Interviewer: The target is a Streptomyces response regulator transcription factor, possibly just one domain: MRGALNRASLNCETEMLSSQPGGGSRVPEAMQEALRRDETMLQRGISIRTLYHHTARFNGPSQAYVAATSVLGAQYRTAHELFGRLIAFDRELAFIPVSDGSWGAVVIREPSTVAYLCSIFDQTWDLASPFSAAAGQGLEEVAREIHETIIRLLAAGLKDEAIARRLGMSLRTARRHIADIMQELGAGSRFQAGVAAAARGLLDLEGEGDGDPIQPS

The starting minibinder is: SRKENREMIKEPLRAFLFGFRFNRDDDADDGDNLKELRKDLKFYDEVLQRVYGKDNDELRDIIEDFFDRMEKIIKDTDDIDDAYKKIKKLL

Modelled complex:
């Protein structure tokens, strides 16, 4: 897999599109390899645009990655939810994960399929929020937005594991934030938390169906 | 100015510290949390030196001084909350 990505990066001529759910890995070797690849591409004048979850803004390795590549022209945006993992080169070659969750990727060259994947990226990108490590960003404001989203997912009945996956944070981090939210709401159960949040006007009770995820904004 | 350069380095470090606190595993042992903080700081140091320190001796020295002080704080404690408090005070 890495060999195929490295070969594709060497052959790339104009742009790379990257969607990276999961809030940034804490595996430094993988991040250093990706950093070197991206720096090489950027030095060749290739445009790179990357989507992360909002939670990546709080990940030290991701902050460092963004800082290193942004000065070379890489662009980053974040969203509450992402379609999935995607790496696309020149809108001609795409890599997506194997559907069963195993390690590995599907390589796609079929032009209509690649164009469809790239159009999904473009729509998500247009709605996503710019992420810059150099600007004084309101991390407290983003953290509040993440907490509000967690409250909505709790009220919709999602379990901790699903919330963690949806927002790109570890299960342990998600559980800590959920516990903090329940304490803040004075709730001893997820049902009580949903009732307390609704009573305080923290939920959009209109049109958010049971089982529908919160759409990225 | 040197003061402006110090603030340039403090800003990303404040964001780093906030994010590490946001992701903290309260169930993990303080030794494990301190070990993770040290790993993340080492990577961040390398990147900040590459971004800011490559062609600017003053920024290189400022980055080195901040990370040396943070490393000493982490080394001198077994308590993750004490480390956060002291690093936050430094920044």
């Amino acid at each position: 897999m890495r060999g195929a990505l490295n070969r594709a990066s060497l052959n790339c001529e104009t742009e790379m599109l990257s969607s990276q759910p999961g809030g940034g890995s804490r595996v430094p070797e993988a991040m250093q390899e990706a950093l070197r690849r991206d720096e090489t591409m950027l030095q060749r004048g290739i445009s790179i645009r990357t989507l992360y979850h909002h939670t990546a803004r709080f990940n030290g390795p991701s902050q460092a990655y963004v800082a290193a590549t942004s000065v070379l022209g890489a662009q980053y945006r974040t969203a509450h939810e992402l379609f999935g993992r995607l790496i696309a080169f020149d809108r001609e070659l795409a890599f997506i994960p194997v559907s069963d969750g195993s390690w590995g990727a599907v390589v796609i060259r079929e032009p209509s399929t690649v164009a469809y994947l790239c159009s999904i990226f473009d729509q998500t990108w247009d709605l996503a929020s710019p992420f810059s490590a150099a600007a004084g960003q309101g991390l407290e404001e983003v953290a509040r937005e993440i907490h509000e989203t967690i409250i909505r997912l709790l009220a919709a009945g999602l379990k901790d594991e699903a919330i963690a996956r949806r927002l790109g944070m570890s299960l342990r981090t998600a559980r800590r934030h959920i516990a903090d939210i329940m304490q803040e709401l004075g709730a001893g159960s997820r049902f009580q938390a949903g009732v307390a949040a609704a009573a305080r006007g923290l939920l959009d009770l209109e049109g958010e169906g049971d089982g529908d995820p919160i759409q990225p904004s | 100015s040197r003061k402006e350069n110090r603030e340039m380095i403090k800003e990303p470090l404040r964001a780093f510290l906030f994010g590490f606190r946001f992701n903290r595993d309260d169930d993990a042992d303080d030794g494990d949390n301190l070990k993770e903080l040290r790993k993340d700081l080492k990577f961040y140091d390398e990147v900040l030196q590459r971004v800011y320190g490559k062609d600017n001796d003053e920024l290189r020295d400022i980055i080195e001084d901040f990370f040396d002080r943070m490393e000493k704080i982490i080394k001198d404690t077994d308590d993750i909350d004490d480390a956060y408090k002291k690093i936050k005070k430094l920044l």

Designer: Every structure and outcome here is computed, with no experiment behind it.

Interviewer: The first trial mutates the binder's loop and helix 2, whose contacts are unknown without a reliable starting pose. Does D26E/F43I/Y44A make a better or worse binder?

Designer: A worse one, by prediction, and still without a reliable pose. Shrinking two aromatics may remove useful surface, but no mutation is isolated.

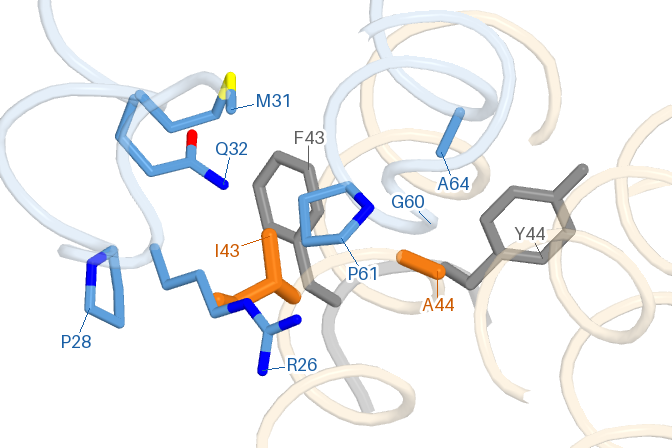
F43I and Y44A near target P28, M31 and P61, with old side chains gray, new ones orange and target residues blue. Here and below, any dashes link polar atoms that lie close in one sampled model; some don't hold up in repeat predictions, and the text doesn't count them.

Interviewer: V51, in helix 2, has no known partner either. Is V51T a stronger binder?

Designer: No, it's predicted to bind about as well. The pose remains uncertain, so the added hydroxyl is hard to judge.

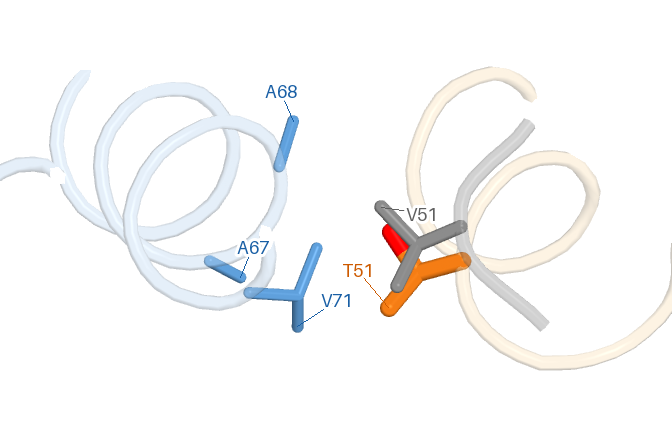
V51T near target A67, A68 and V71.

Interviewer: Loop residue D26 is likewise unplaced. Does D26Q push affinity up or down?

Designer: Neither, it seems from the prediction. The neutral glutamine rests against target R176, but the starting design remains the reference.

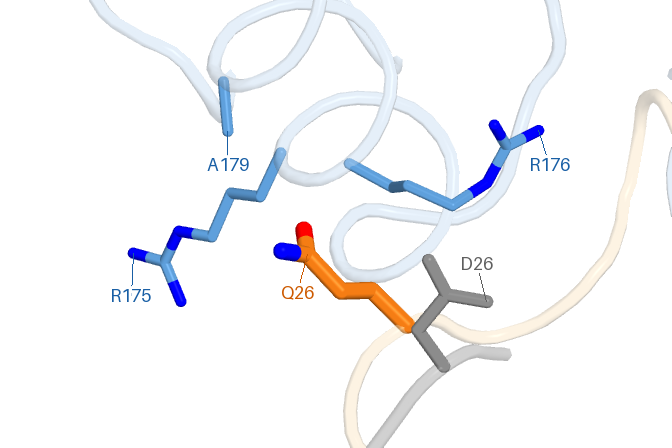
D26Q near target R175 and R176.

Interviewer: I can only afford improvements. Does F16K/F20Y, at two helix 1 positions with unknown contacts, qualify?

Designer: It doesn't; predicted binding goes down. Both positions become more polar, but no trustworthy pose emerges to explain the loss.

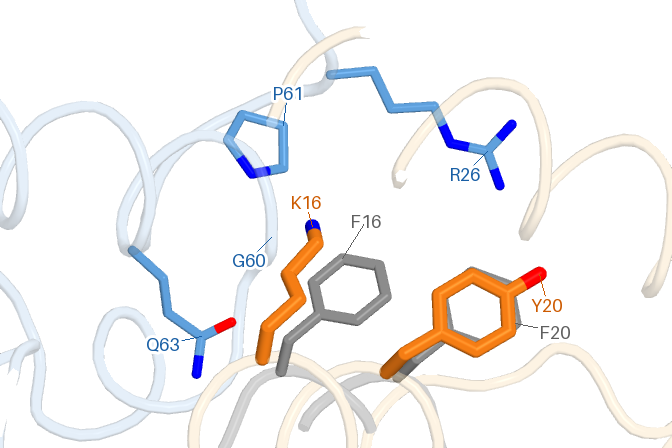
F16K and F20Y near target G60, P61 and Q63.

Interviewer: F22, also in helix 1, has no established contacts. Is F22L an improvement?

Designer: No, a predicted regression, again with an uncertain pose. Leucine keeps the hydrophobicity, so the ring's size or shape may matter.

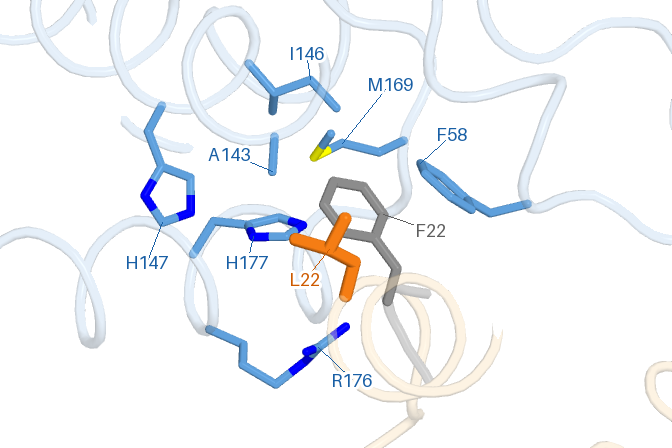
F22L near target F58, I146 and H177.

Interviewer: K39 and L48 sit in helix 2, partners unknown. What does K39R/L48M do to target engagement?

Designer: It probably strengthens it, and this becomes the reference. A pose emerges with R39 against target P28, while M48 makes no lasting contact. Arginine's flat end may suit the proline ring, though either mutation could be responsible.

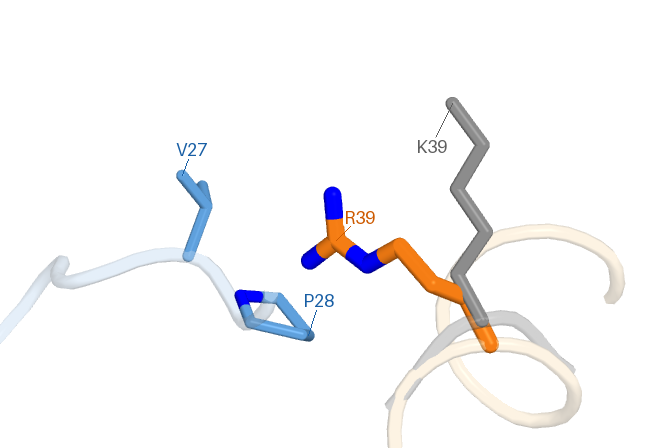
K39R near target V27 and P28.

Interviewer: Loop residue D27 has no consistent target contact. Is D27E better or worse?

Designer: Better in the prediction, so it's carried forward. E27 makes no consistent contact either. Binder F16's backbone gains a hydrogen bond to target Q63, while binder V51 leaves target A67, so the effect may be indirect.

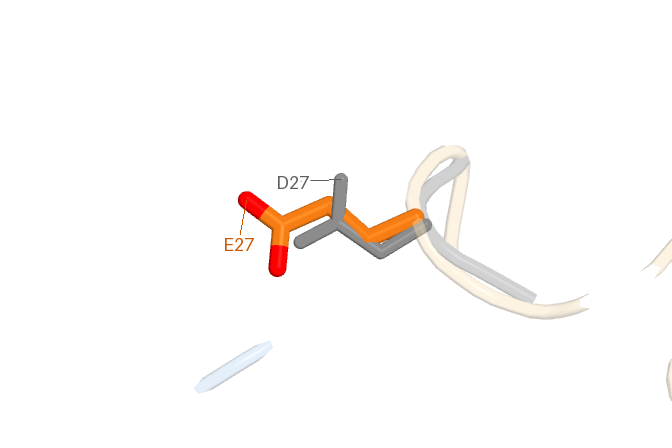
D27E, with no target residue close enough to draw.

Interviewer: Its neighbour D26 now lies against target R176. Is D26P a stronger binder?

Designer: No, it's predicted to be much weaker. Proline still touches R176. Lost charge or a constrained loop could hurt, but the contacts don't settle it.

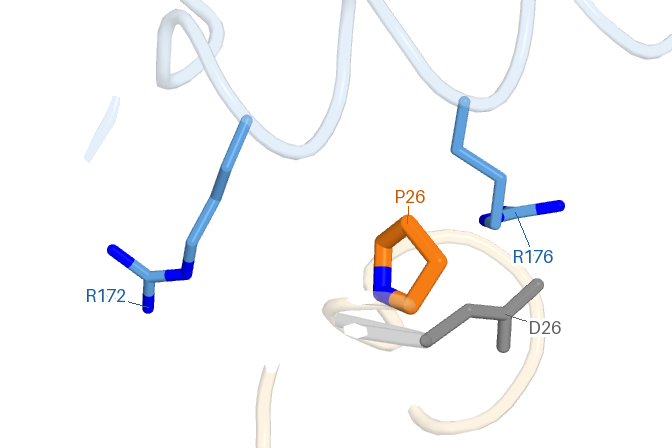
D26P near target R172 and R176.

Interviewer: Take D26 again, against target R176, with binder I63 in helix 3, which has no stable target contact. Does D26P/I63F move affinity up or down?

Designer: Up, as computed, giving a new reference. P26 stays on R176, and binder F63 has no stable contact. Helix 2 shifts: M48 gains target A64 and A67, and V47 trades target A68 for L35, while binder F43 loses target A64. Since D26P alone did badly, I63F makes the difference here, perhaps by repacking the binder itself.

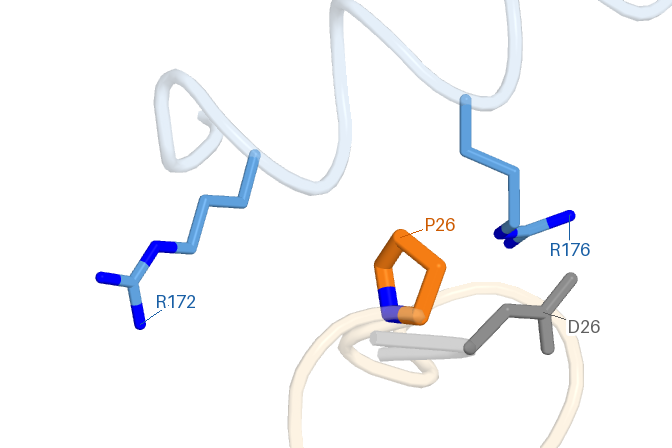
D26P near target R172 and R176.

Interviewer: Binder F16 covers target G60, and its backbone hydrogen-bonds to target Q63. Does F16Q qualify as an improvement?

Designer: It doesn't; predicted binding falls sharply. Glutamine keeps those contacts and adds hydrogen bonds to Q63 and G60's backbone. Helix 2 gains some contacts but loses others, including binder Y44 on target G60. The extra hydrogen bonds apparently can't replace a flat ring over glycine.

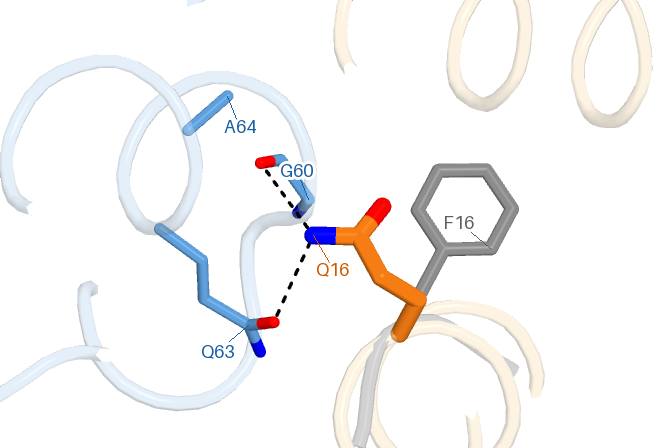
F16Q near target G60, Q63 and A64.

Interviewer: Binder F22 nestles among target F58, A143, I146 and H177, its backbone bonding to R176 and H177. Binder F43 meets target P28, M31, Q32 and P61. Does F22I/F43H improve binding?

Designer: No, it's a large predicted regression, and the pose becomes unreliable. Branched isoleucine and polar histidine may fit these mostly hydrophobic patches poorly, though I can't divide the blame.

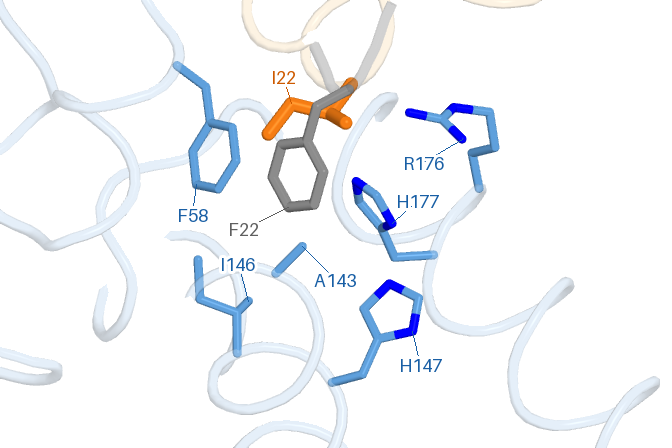
F22I, overlaid on the earlier design's pose, near target F58, I146 and H177.

Interviewer: In helix 1, E11 grazes target G136, and F16 still contacts target G60 and Q63. What follows from E11D/F16Y?

Designer: Probably much weaker engagement. The shorter D11 has no steady partner, while Y16 keeps both contacts. Binder F43 loses target P28, and binder R50 loses target L35. Either mutation might disturb how the binder sits.

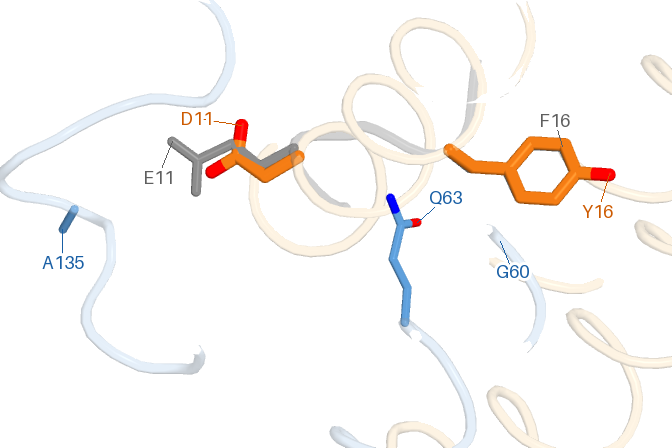
F16Y and E11D near target G60, Q63 and A135.

Interviewer: In helix 1, R21's backbone bonds to target R176, while N23 bonds to target F58's backbone and, through its own backbone, to T173. K86, in helix 4, has no regular target contact. Is R21D/N23L/K86L better or worse?

Designer: Better, by prediction, and it becomes the reference. D21 and L23 keep their backbone bonds, and L23 swaps the hydrogen bond to F58 for packing against F58 and N59. L86 stays off the target. Hydrophobic contact and less positive charge near R176 could both help, but neither is isolated.

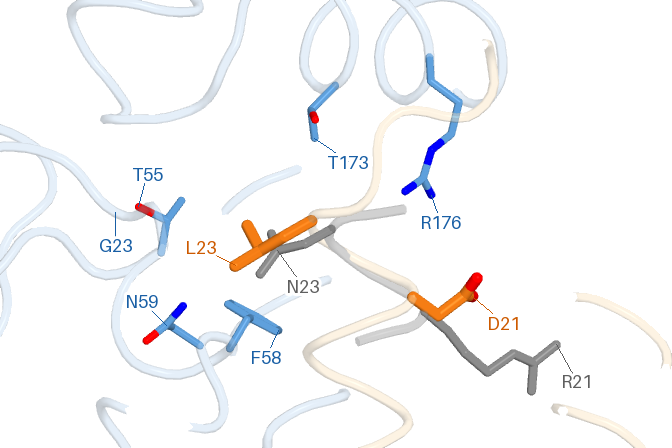
N23L and R21D near target F58, N59, T173 and R176.

Interviewer: F16 now touches only target G60, and loop residue R24 bonds through its backbone to target R176. Is F16I/R24S stronger?

Designer: No, far weaker in the model. S24 keeps its bond, and I16 touches G60 and makes the backbone bond to target Q63. Helix 2 gains contacts with target A64 and V71 but loses those with G60 and A67. Losing the ring may reseat that helix, although R24S could contribute.

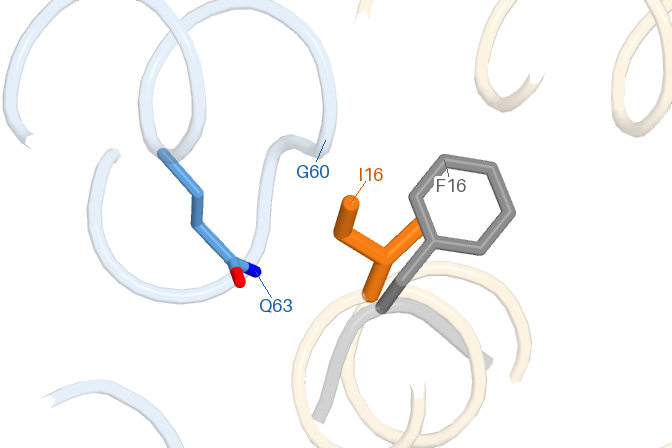
F16I near target G60 and Q63.

Interviewer: Binder L23 lies against target F58 and N59, with a backbone bond to T173, and binder M48 against target A64 and A67. Does L23R/M48F raise or lower affinity?

Designer: It lowers predicted affinity steeply. R23 keeps the same partners, but F48 loses both alanines, and binder V51 loses target A67. A rigid ring may fit there less well than flexible methionine, or the added charge may hurt.

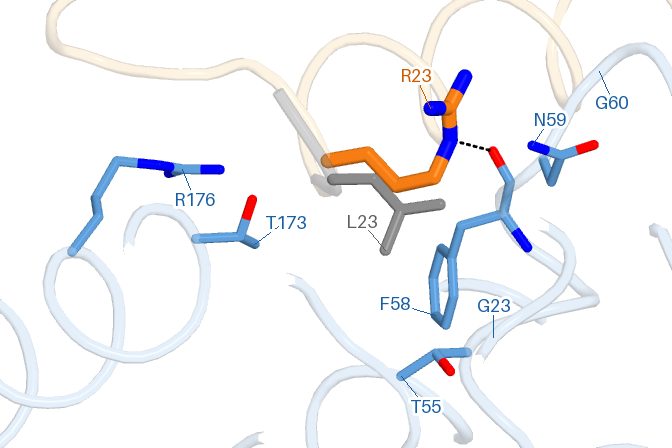
L23R near target F58, N59 and T173.

Interviewer: Binder F16 covers target G60, F22 occupies the pocket by target F58, and F43 the patch around target M31. Does F16T/F22Y/F43T earn a place in my budget?

Designer: It doesn't; predicted binding drops heavily, and no dependable pose remains. Removing two rings and adding a hydroxyl to another plausibly undermines hydrophobic packing, but their effects can't be separated.

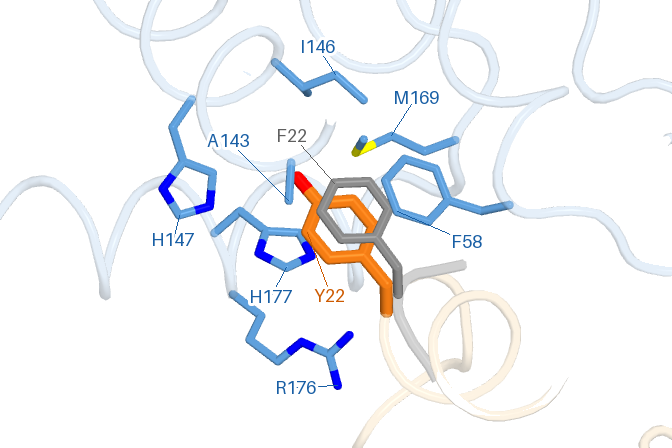
F22Y near target F58, I146 and H177.

Interviewer: Binder F16 sits on target G60, loop residue D25 forms a salt bridge with target R172, and helix 2's E46 hydrogen-bonds to target Q32. Is F16Y/D25S/E46R an improvement?

Designer: No, a major predicted regression. All three keep their partners, but neutral S25 cannot form the salt bridge. That is a plausible cost, though F16Y also appeared in an earlier losing variant.

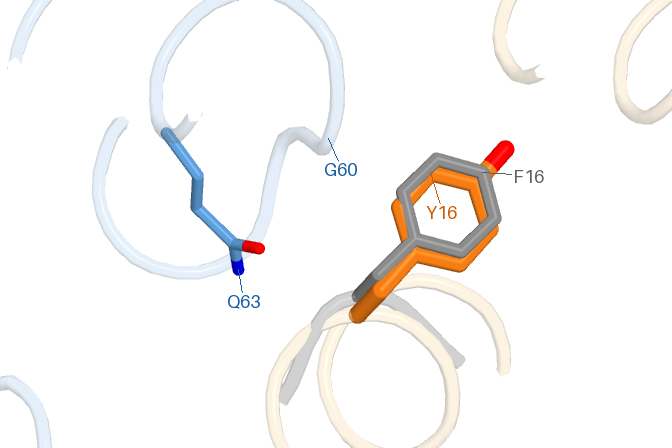
F16Y near target G60 and Q63.

Interviewer: Which design comes out best overall?

Designer: The one carrying R21D/N23L/D26P/D27E/K39R/L48M/I63F/K86L. It's predicted to bind far better than the start, with a confidently modelled interface: SRKENREMIKEPLRAFLFGFDFLRDPEADDGDNLKELRRDLKFYDEVMQRVYGKDNDELRDIFEDFFDRMEKIIKDTDDIDDAYKLIKKLL

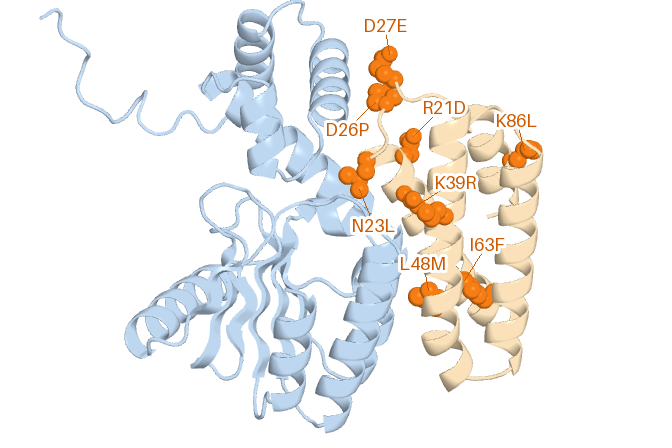
The final complex, with the target pale blue, the binder pale orange and side chains that differ from the start as orange spheres.

Interviewer: What does this target want from a binder?

Designer: The predictions favor hydrophobic packing from two helices. In binder helix 1, that means F16 over target G60, F18 against target F58, L139 and A143, F22 in the pocket by target I146 and H177, and L23 beside it. In helix 2, F43 covers target P28, M31 and P61, and Y44 meets target G60 and A64. Binder V47, M48 and V51 lay aliphatic side chains across target L35, A64, A67 and A68.

Polar contacts complete the modelled interface. The binder's backbone at positions 21 to 24 bonds to target T173, R176 and H177. Acidic binder D25 pairs with target R172, and basic binder R50 with target E39.

The predictions argue against replacing F16, F22 or F43, since every variant that did so fared worse, although F43 never changed alone. They also caution against trading a ring for extra hydrogen bonds, and against proline at binder position 26 without I63F. Positions away from the target deserve attention too, as D27E and I63F each improved predicted binding without a steady contact of their own.